Student: The target is a SecB family protein export chaperone from Enterobacterales, possibly one domain of it: MNIKLFNKKVQGMSLKRHEAKDKKKPKIKIKITNEIFNNIKDETIFRARFNVTVLAENTAEVEVIYDFDFKSDCKVDDEFTKSLSVRSDAPHLAFPYIKTYIESVLQLSGYGNVNLPYFDFVEEPADID

The starting nanobody is: EVQLQESGGGLVQAGGSLRLSCAASGSIVSINTVGWYRQAPGKQREVVAVIYRSGSTSYVDSVKGRFTISRDNAKNTVYLQMNSLKPEDTAVYYCNVQRWGPVIESEWGKGTLVTVSS

The predicted pose of the binder on its target:
Amino acid sequence: MNIKLFNKKVQGMSLKRHEAKDKKKPKIKIKITNEIFNNIKDETIFRARFNVTVLAENTAEVEVIYDFDFKSDCKVDDEFTKSLSVRSDAPHLAFPYIKTYIESVLQLSGYGNVNLPYFDFVEEPADID
Amino acid sequence: EVQLQESGGGLVQAGGSLRLSCAASGSIVSINTVGWYRQAPGKQREVVAVIYRSGSTSYVDSVKGRFTISRDNAKNTVYLQMNSLKPEDTAVYYCNVQRWGPVIESEWGKGTLVTVSS
Repeated sequence: MNIKLFNKKVQGMSLKRHEAKDKKKPKIKIKITNEIFNNIKDETIFRARFNVTVLAENTAEVEVIYDFDFKSDCKVDDEFTKSLSVRSDAPHLAFPYIKTYIESVLQLSGYGNVNLPYFDFVEEPADID
Repeated sequence: EVQLQESGGGLVQAGGSLRLSCAASGSIVSINTVGWYRQAPGKQREVVAVIYRSGSTSYVDSVKGRFTISRDNAKNTVYLQMNSLKPEDTAVYYCNVQRWGPVIESEWGKGTLVTVSS
């Protein structure tokens, strides 16, 4: 079972400065939600919508809503949306873009190099909301 | 909240070995993922090795068979045994922990320099 990413678009984002209260390295807190939308006109297409909030303590908070459109080699039904194709493969393909986006926004906004860790969605499949 | 301190870096000749340690200020039993990353000058920080709460491990291809990650929960310490070192392994090595819950918490160590000379 294979999926292919063919489109991506940021639907919205926010950036908020957090006051630096000490000199400690920022701790990073990450919240991820993932919603799946079927395509009415093509049952082999789905959209994965990731809402990702990164709080770098004493630095900044970034929230991004980032849509990724995938073509599947099979019909996208309820069983498919619970599958590892959606819970593992889709976030595995999407998250390099999300990571780069958030890190770039922070750097371009003057907050320096904030490194996000690697997320292994094979070991930790994503929950679907 | 966990604070991390790396140690064991230094200068070593190609073909040599080093053992990196990452000491945590609190328990690592509940930590989902502990990893070693490295960053060479002018490059992005890259994952080198990861050990999960399950005991499963993952390595970047360039270090497979040469590096071994392990954890000692009683000592709250994670190790990276680096054998058959090459000049391209030269980098600052960072420890990272991830605690997975409704919010994923991640913390970086301060880094330890490894220099491999020919």

How does it sit?

Tutor: Structures and changes in binding are all computed here, with no measurement to confirm them. Numbering runs sequentially along each chain, not by an antibody scheme. The binder's CDR3 pairs with a target strand, Ile104 and Ser106 making backbone hydrogen bonds to target Ile30 and Ile28. Framework residues, CDR2 and more of CDR3 meet the target loop from Asn115 to Glu124.

Student: What do the binder mutations Y52F and S106V do?

Tutor: The modelled interaction gets stronger, and this variant becomes the incumbent. Phe52 loses the hydrogen bond to target Asp120 but still lies against it. Val106 keeps the backbone pairing and adds packing on target Ile28, plausibly because valine is nonpolar and suits strands. Binder Arg53 and Ser56 gain polar bonds to target Glu124 and Glu123.

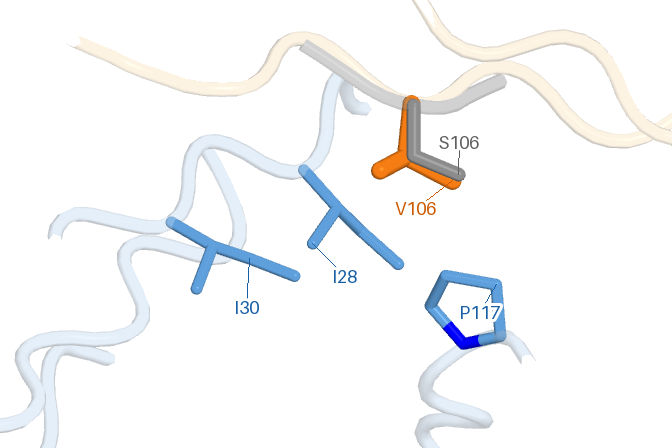
S106V near target Ile28, Ile30 and Pro117, with the old side chain gray, the new orange and the target blue. Throughout, dashed lines are the polar contacts of just the one model drawn; a bond that most other predictions lack is treated as absent in the text.

Student: And I31L, P102D and V106A?

Tutor: Predicted binding is greatly reduced, with no reliable pose. Binder Ile31 and Pro102 had little or no target contact. Alanine may be too small to replace Val106 against target Ile28 and Pro117, though the other mutations could contribute.

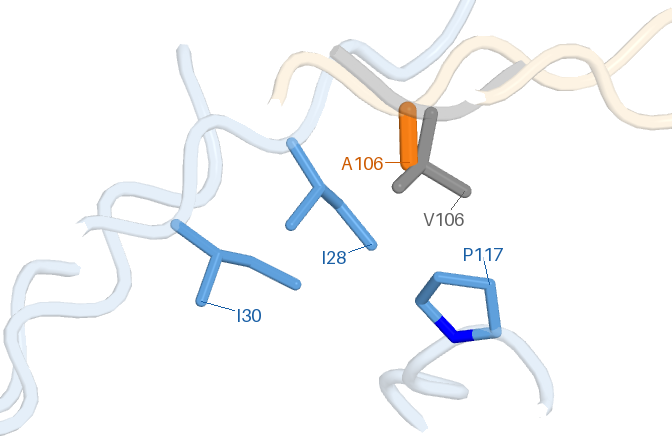
V106A beside target Ile28, Ile30 and Pro117.

Student: What about N96I with E107Y?

Tutor: It comes out behind in the prediction. Ile96 firms up a faint contact with target Pro117, but Tyr107 loses glutamate's contact with target Lys27. Removing an acid beside that lysine may be the cost.

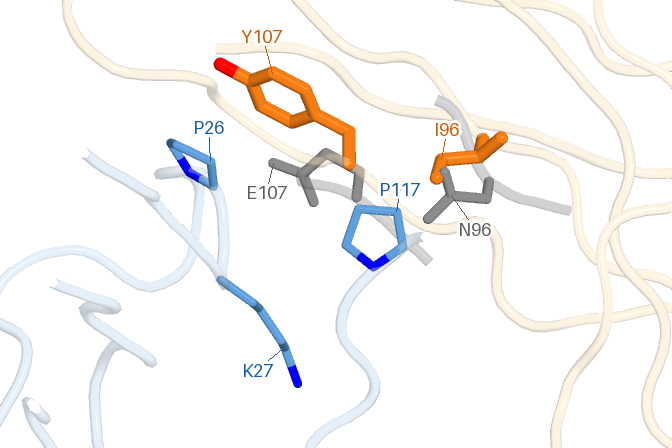
E107Y and N96I with target Pro26, Lys27 and Pro117.

Student: R53K, S56T and I104M?

Tutor: This is expected to be a much weaker binder. Lys53 keeps the charge yet loses the salt bridge to target Glu124, and Thr56 touches target Glu123 without the hydrogen bond. Met104 retains isoleucine's contacts, so the lost polar bonds are the more visible damage.

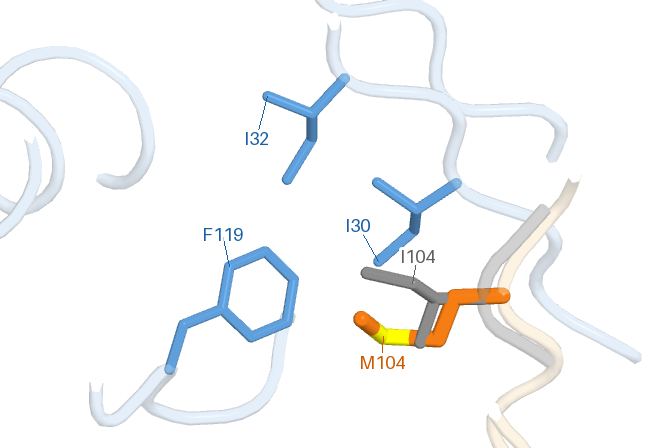
I104M among target Ile30, Ile32 and Phe119.

Student: How do I104T and E107P fare?

Tutor: The modelled interaction gets far weaker, and the pose is uncertain. Threonine brings a hydroxyl where isoleucine met the nonpolar target Ile30 and Phe119. Proline removes the acid near target Lys27 and may distort the paired strand.

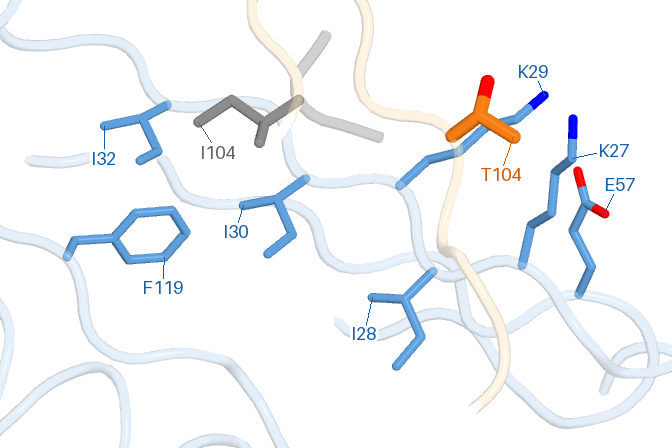
I104T laid onto the earlier pose, near target Ile30, Ile32 and Phe119.

Student: What happens with N32Y, S58Y and V103T?

Tutor: Predicted binding is improved, and all three are carried forward. Tyr58 reaches target Tyr118, which serine did not, so aromatic packing is a plausible source. Thr103 rests on target Lys29 as valine did, and Tyr32 has no lasting contact. Binder Ser54 gains a hydrogen bond to target Glu123.

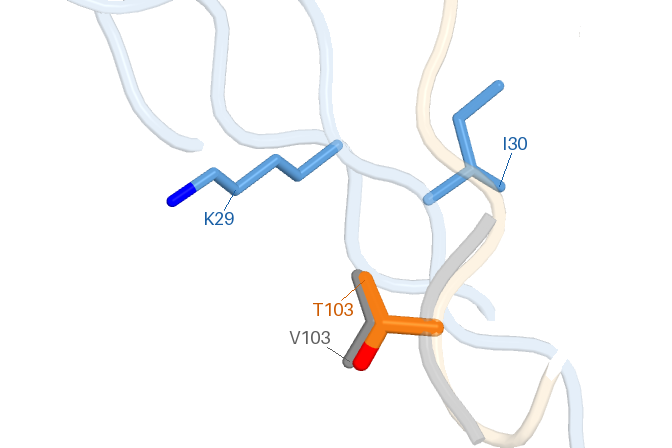
V103T beside target Lys29 and Ile30.

Student: S54D, I104M and V106F?

Tutor: They are expected to reduce affinity sharply, and no dependable pose emerges. Asp54 puts a negative charge where serine bonded to target Glu123, inviting repulsion. Met104 and Phe106 reshape the nonpolar face of the paired strand, perhaps crowding it.

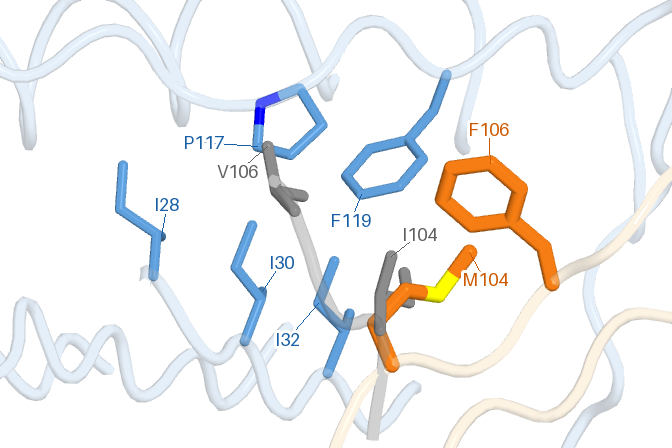
I104M and V106F with target Ile28, Ile30, Pro117 and Phe119.

Student: And F52S with Y58F?

Tutor: Predicted binding is essentially unchanged, so the incumbent stays. Ser52 gives up target Asp120 but still touches Glu123. Phe58 keeps the contact with target Tyr118, suggesting that the ring matters more than its hydroxyl.

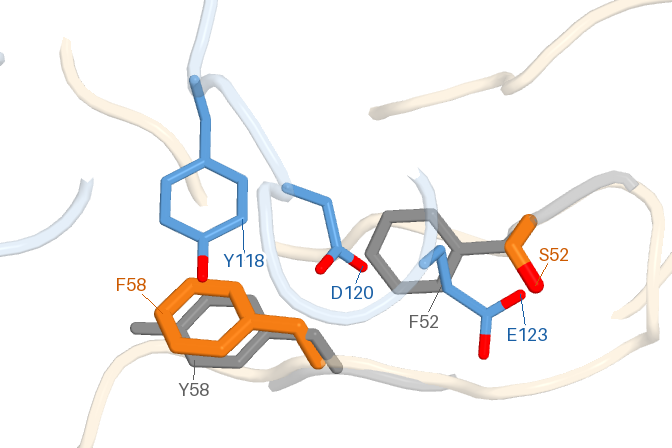
F52S and Y58F near target Tyr118, Asp120 and Glu123.

Student: What do P102K and I104Y do?

Tutor: The variant comes out far behind in the prediction, and the pose moves. Lys102 only grazes the target. Tyr104 touches target Ile32 and Phe119 but loses the backbone bond to Ile30, so its ring may not fit with the strands in register.

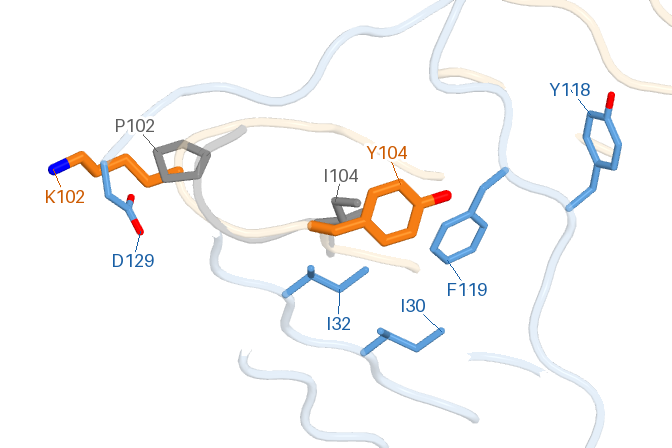
I104Y and P102K near target Ile30, Ile32, Phe119 and Asp129, with the old binder laid onto the new pose.

Student: F52Y, S56P and T103K?

Tutor: The modelled interaction gets much weaker, again with a displaced binder. Tyr52 regains the hydrogen bond to target Asp120, but Pro56 cannot donate one to Glu123. Lys103 leaves target Lys29 for Thr33, possibly because like charges repel.

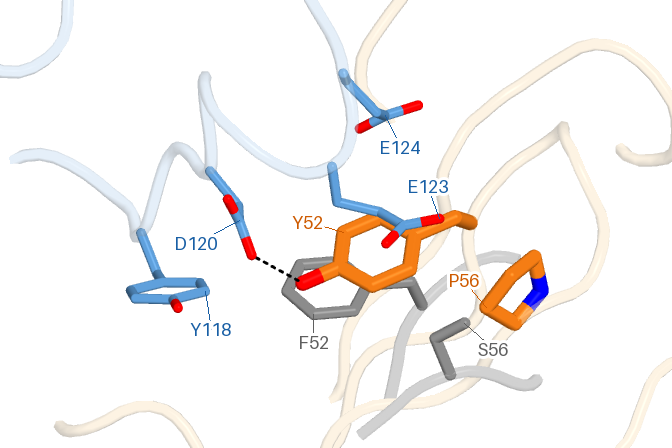
F52Y and S56P with target Tyr118, Asp120, Glu123 and Glu124.

Student: What about F52Y with Y58I?

Tutor: This pair is expected to reduce affinity. Tyr52 bonds to target Asp120 and Ile58 still touches Tyr118, so the contacts don't explain it. Isoleucine may be a poorer partner for that ring.

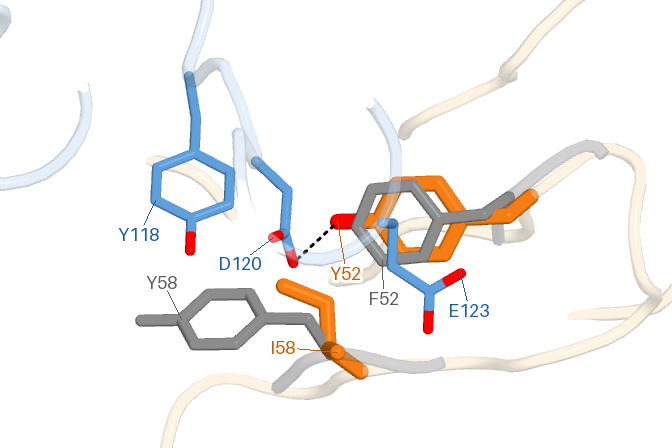
F52Y and Y58I beside target Tyr118, Asp120 and Glu123.

Student: Y58F and I104F?

Tutor: Predicted binding drops steeply, without a trustworthy pose. Phe58 was tolerated earlier, which points toward Phe104. Its ring may be too bulky for isoleucine's place against target Phe119.

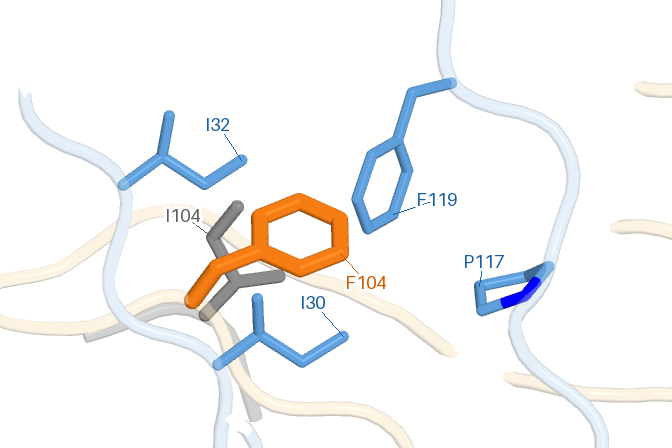
I104F laid onto the earlier pose, among target Ile30, Ile32, Pro117 and Phe119.

Student: And S54G with I104F?

Tutor: This too is expected to be a far weaker binder, with no settled pose. Gly54 lacks the hydroxyl that bonded to target Glu123, but the shared mutation makes Phe104 the likelier cause.

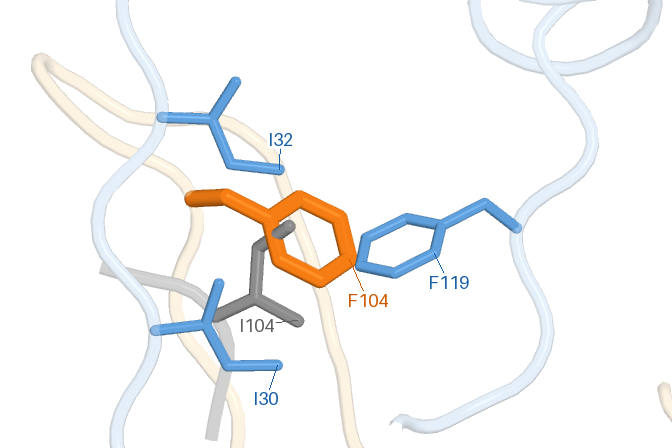
I104F near target Ile30, Ile32 and Phe119.

Student: How about S54P and N96Y?

Tutor: They come out far behind in the prediction. Pro54 loses the hydrogen bond to target Glu123, and Tyr96 merely brushes target Pro117 and Tyr118. Binder Tyr37 and Arg45 lose packing on the target loop, so the new ring may obstruct the framework.

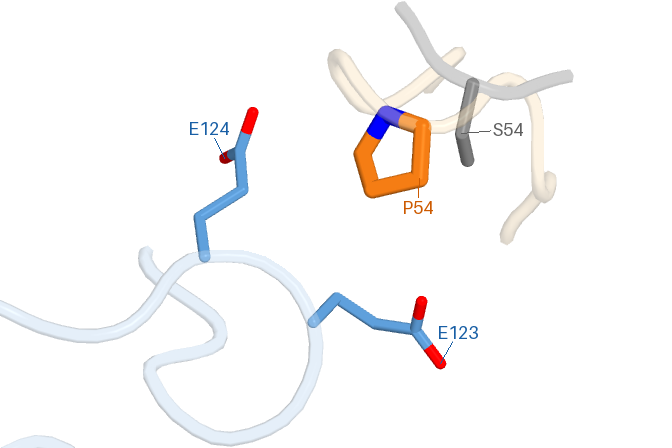
S54P beside target Glu123 and Glu124.

Student: I28T, W100R and V106F?

Tutor: Predicted binding is heavily reduced. Binder position 28 stays out of steady contact. Arg100 forms a salt bridge with target Glu124 but surrenders tryptophan's packing on Phe119 and Phe121, probably a poor trade. Phe106 reaches further, to target Ile30 and Leu116, yet touching more need not mean fitting better.

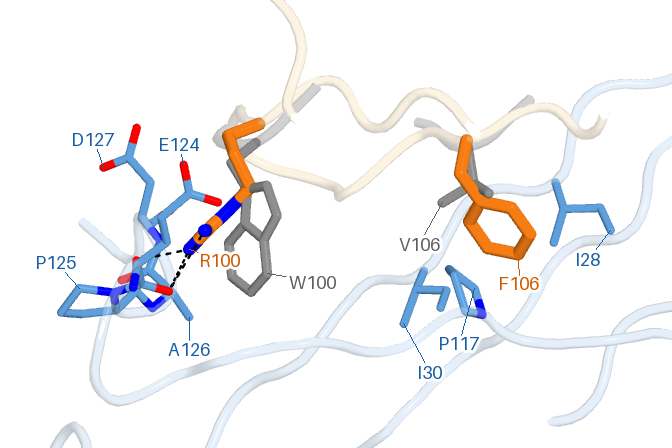
V106F and W100R with target Ile28, Ile30, Pro117 and Glu124.

Student: What do N96D and Q98I do?

Tutor: They are expected to enhance affinity, giving a new incumbent. Ile98 drops glutamine's hydrogen bond to the backbone of target Tyr118 but keeps the packing on Pro117 and Phe119, which plausibly prefer a nonpolar partner. Asp96, like asparagine, hardly touches target Pro117. Binder Thr33, Phe52 and Arg53 gain contacts with target Glu124. Neither mutation is isolated, so the credit is uncertain.

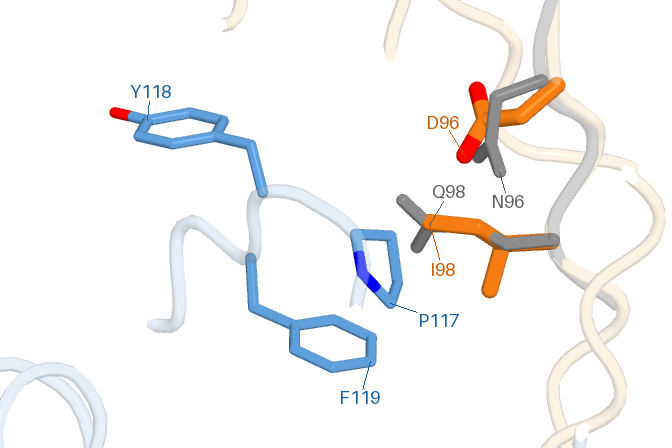
Q98I and N96D near target Pro117, Tyr118 and Phe119.

Student: And S56R with Y58H?

Tutor: The prediction puts it about level, and the incumbent remains. Arg56 lies against target Glu123 in place of serine's hydrogen bond, with no salt bridge. His58 keeps a ring on target Tyr118.

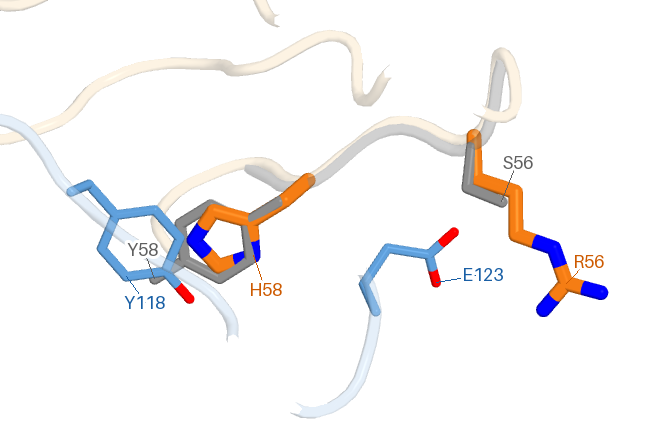
S56R and Y58H beside target Tyr118 and Glu123.

Student: Which design is best overall?

Tutor: The one carrying N32Y, Y52F, S58Y, N96D, Q98I, V103T and S106V. Its modelled interface is confident, and its predicted binding is much stronger than the start's: EVQLQESGGGLVQAGGSLRLSCAASGSIVSIYTVGWYRQAPGKQREVVAVIFRSGSTYYVDSVKGRFTISRDNAKNTVYLQMNSLKPEDTAVYYCDVIRWGPTIEVEWGKGTLVTVSS

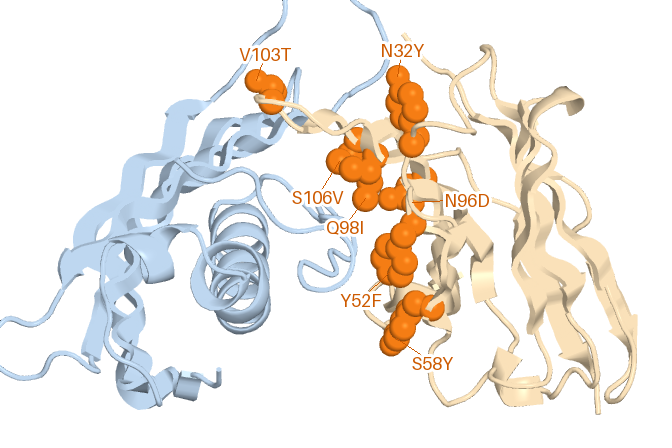
The final complex, with the target pale blue, the binder pale orange and side chains that differ from the start as orange spheres.

Student: So what does this target want from a binder?

Tutor: The predictions favor a CDR3 paired with target Ile28 and Ile30 through branched, nonpolar Val106 and Ile104. Every variant replacing either fared far worse, though always with other mutations present. Target Pro117, Phe119 and Phe121 suit nonpolar cover, supplied by binder Ile98 and Trp100. Target Tyr118 suits a ring at binder position 58, alongside framework Tyr37 and Val47, while binder Arg45 and Trp108 hold target Asn115.

At the edges, the predictions favor complementary charges: binder Glu107 for target Lys27, and Arg53 for target Glu124. Binder position 52 takes phenylalanine or serine, and tyrosine's extra hydrogen bond shows no benefit. They argue against aromatic bulk at binder positions 96, 104 and 106, proline at 54, 56 or 107, and charges that match the target residue opposite.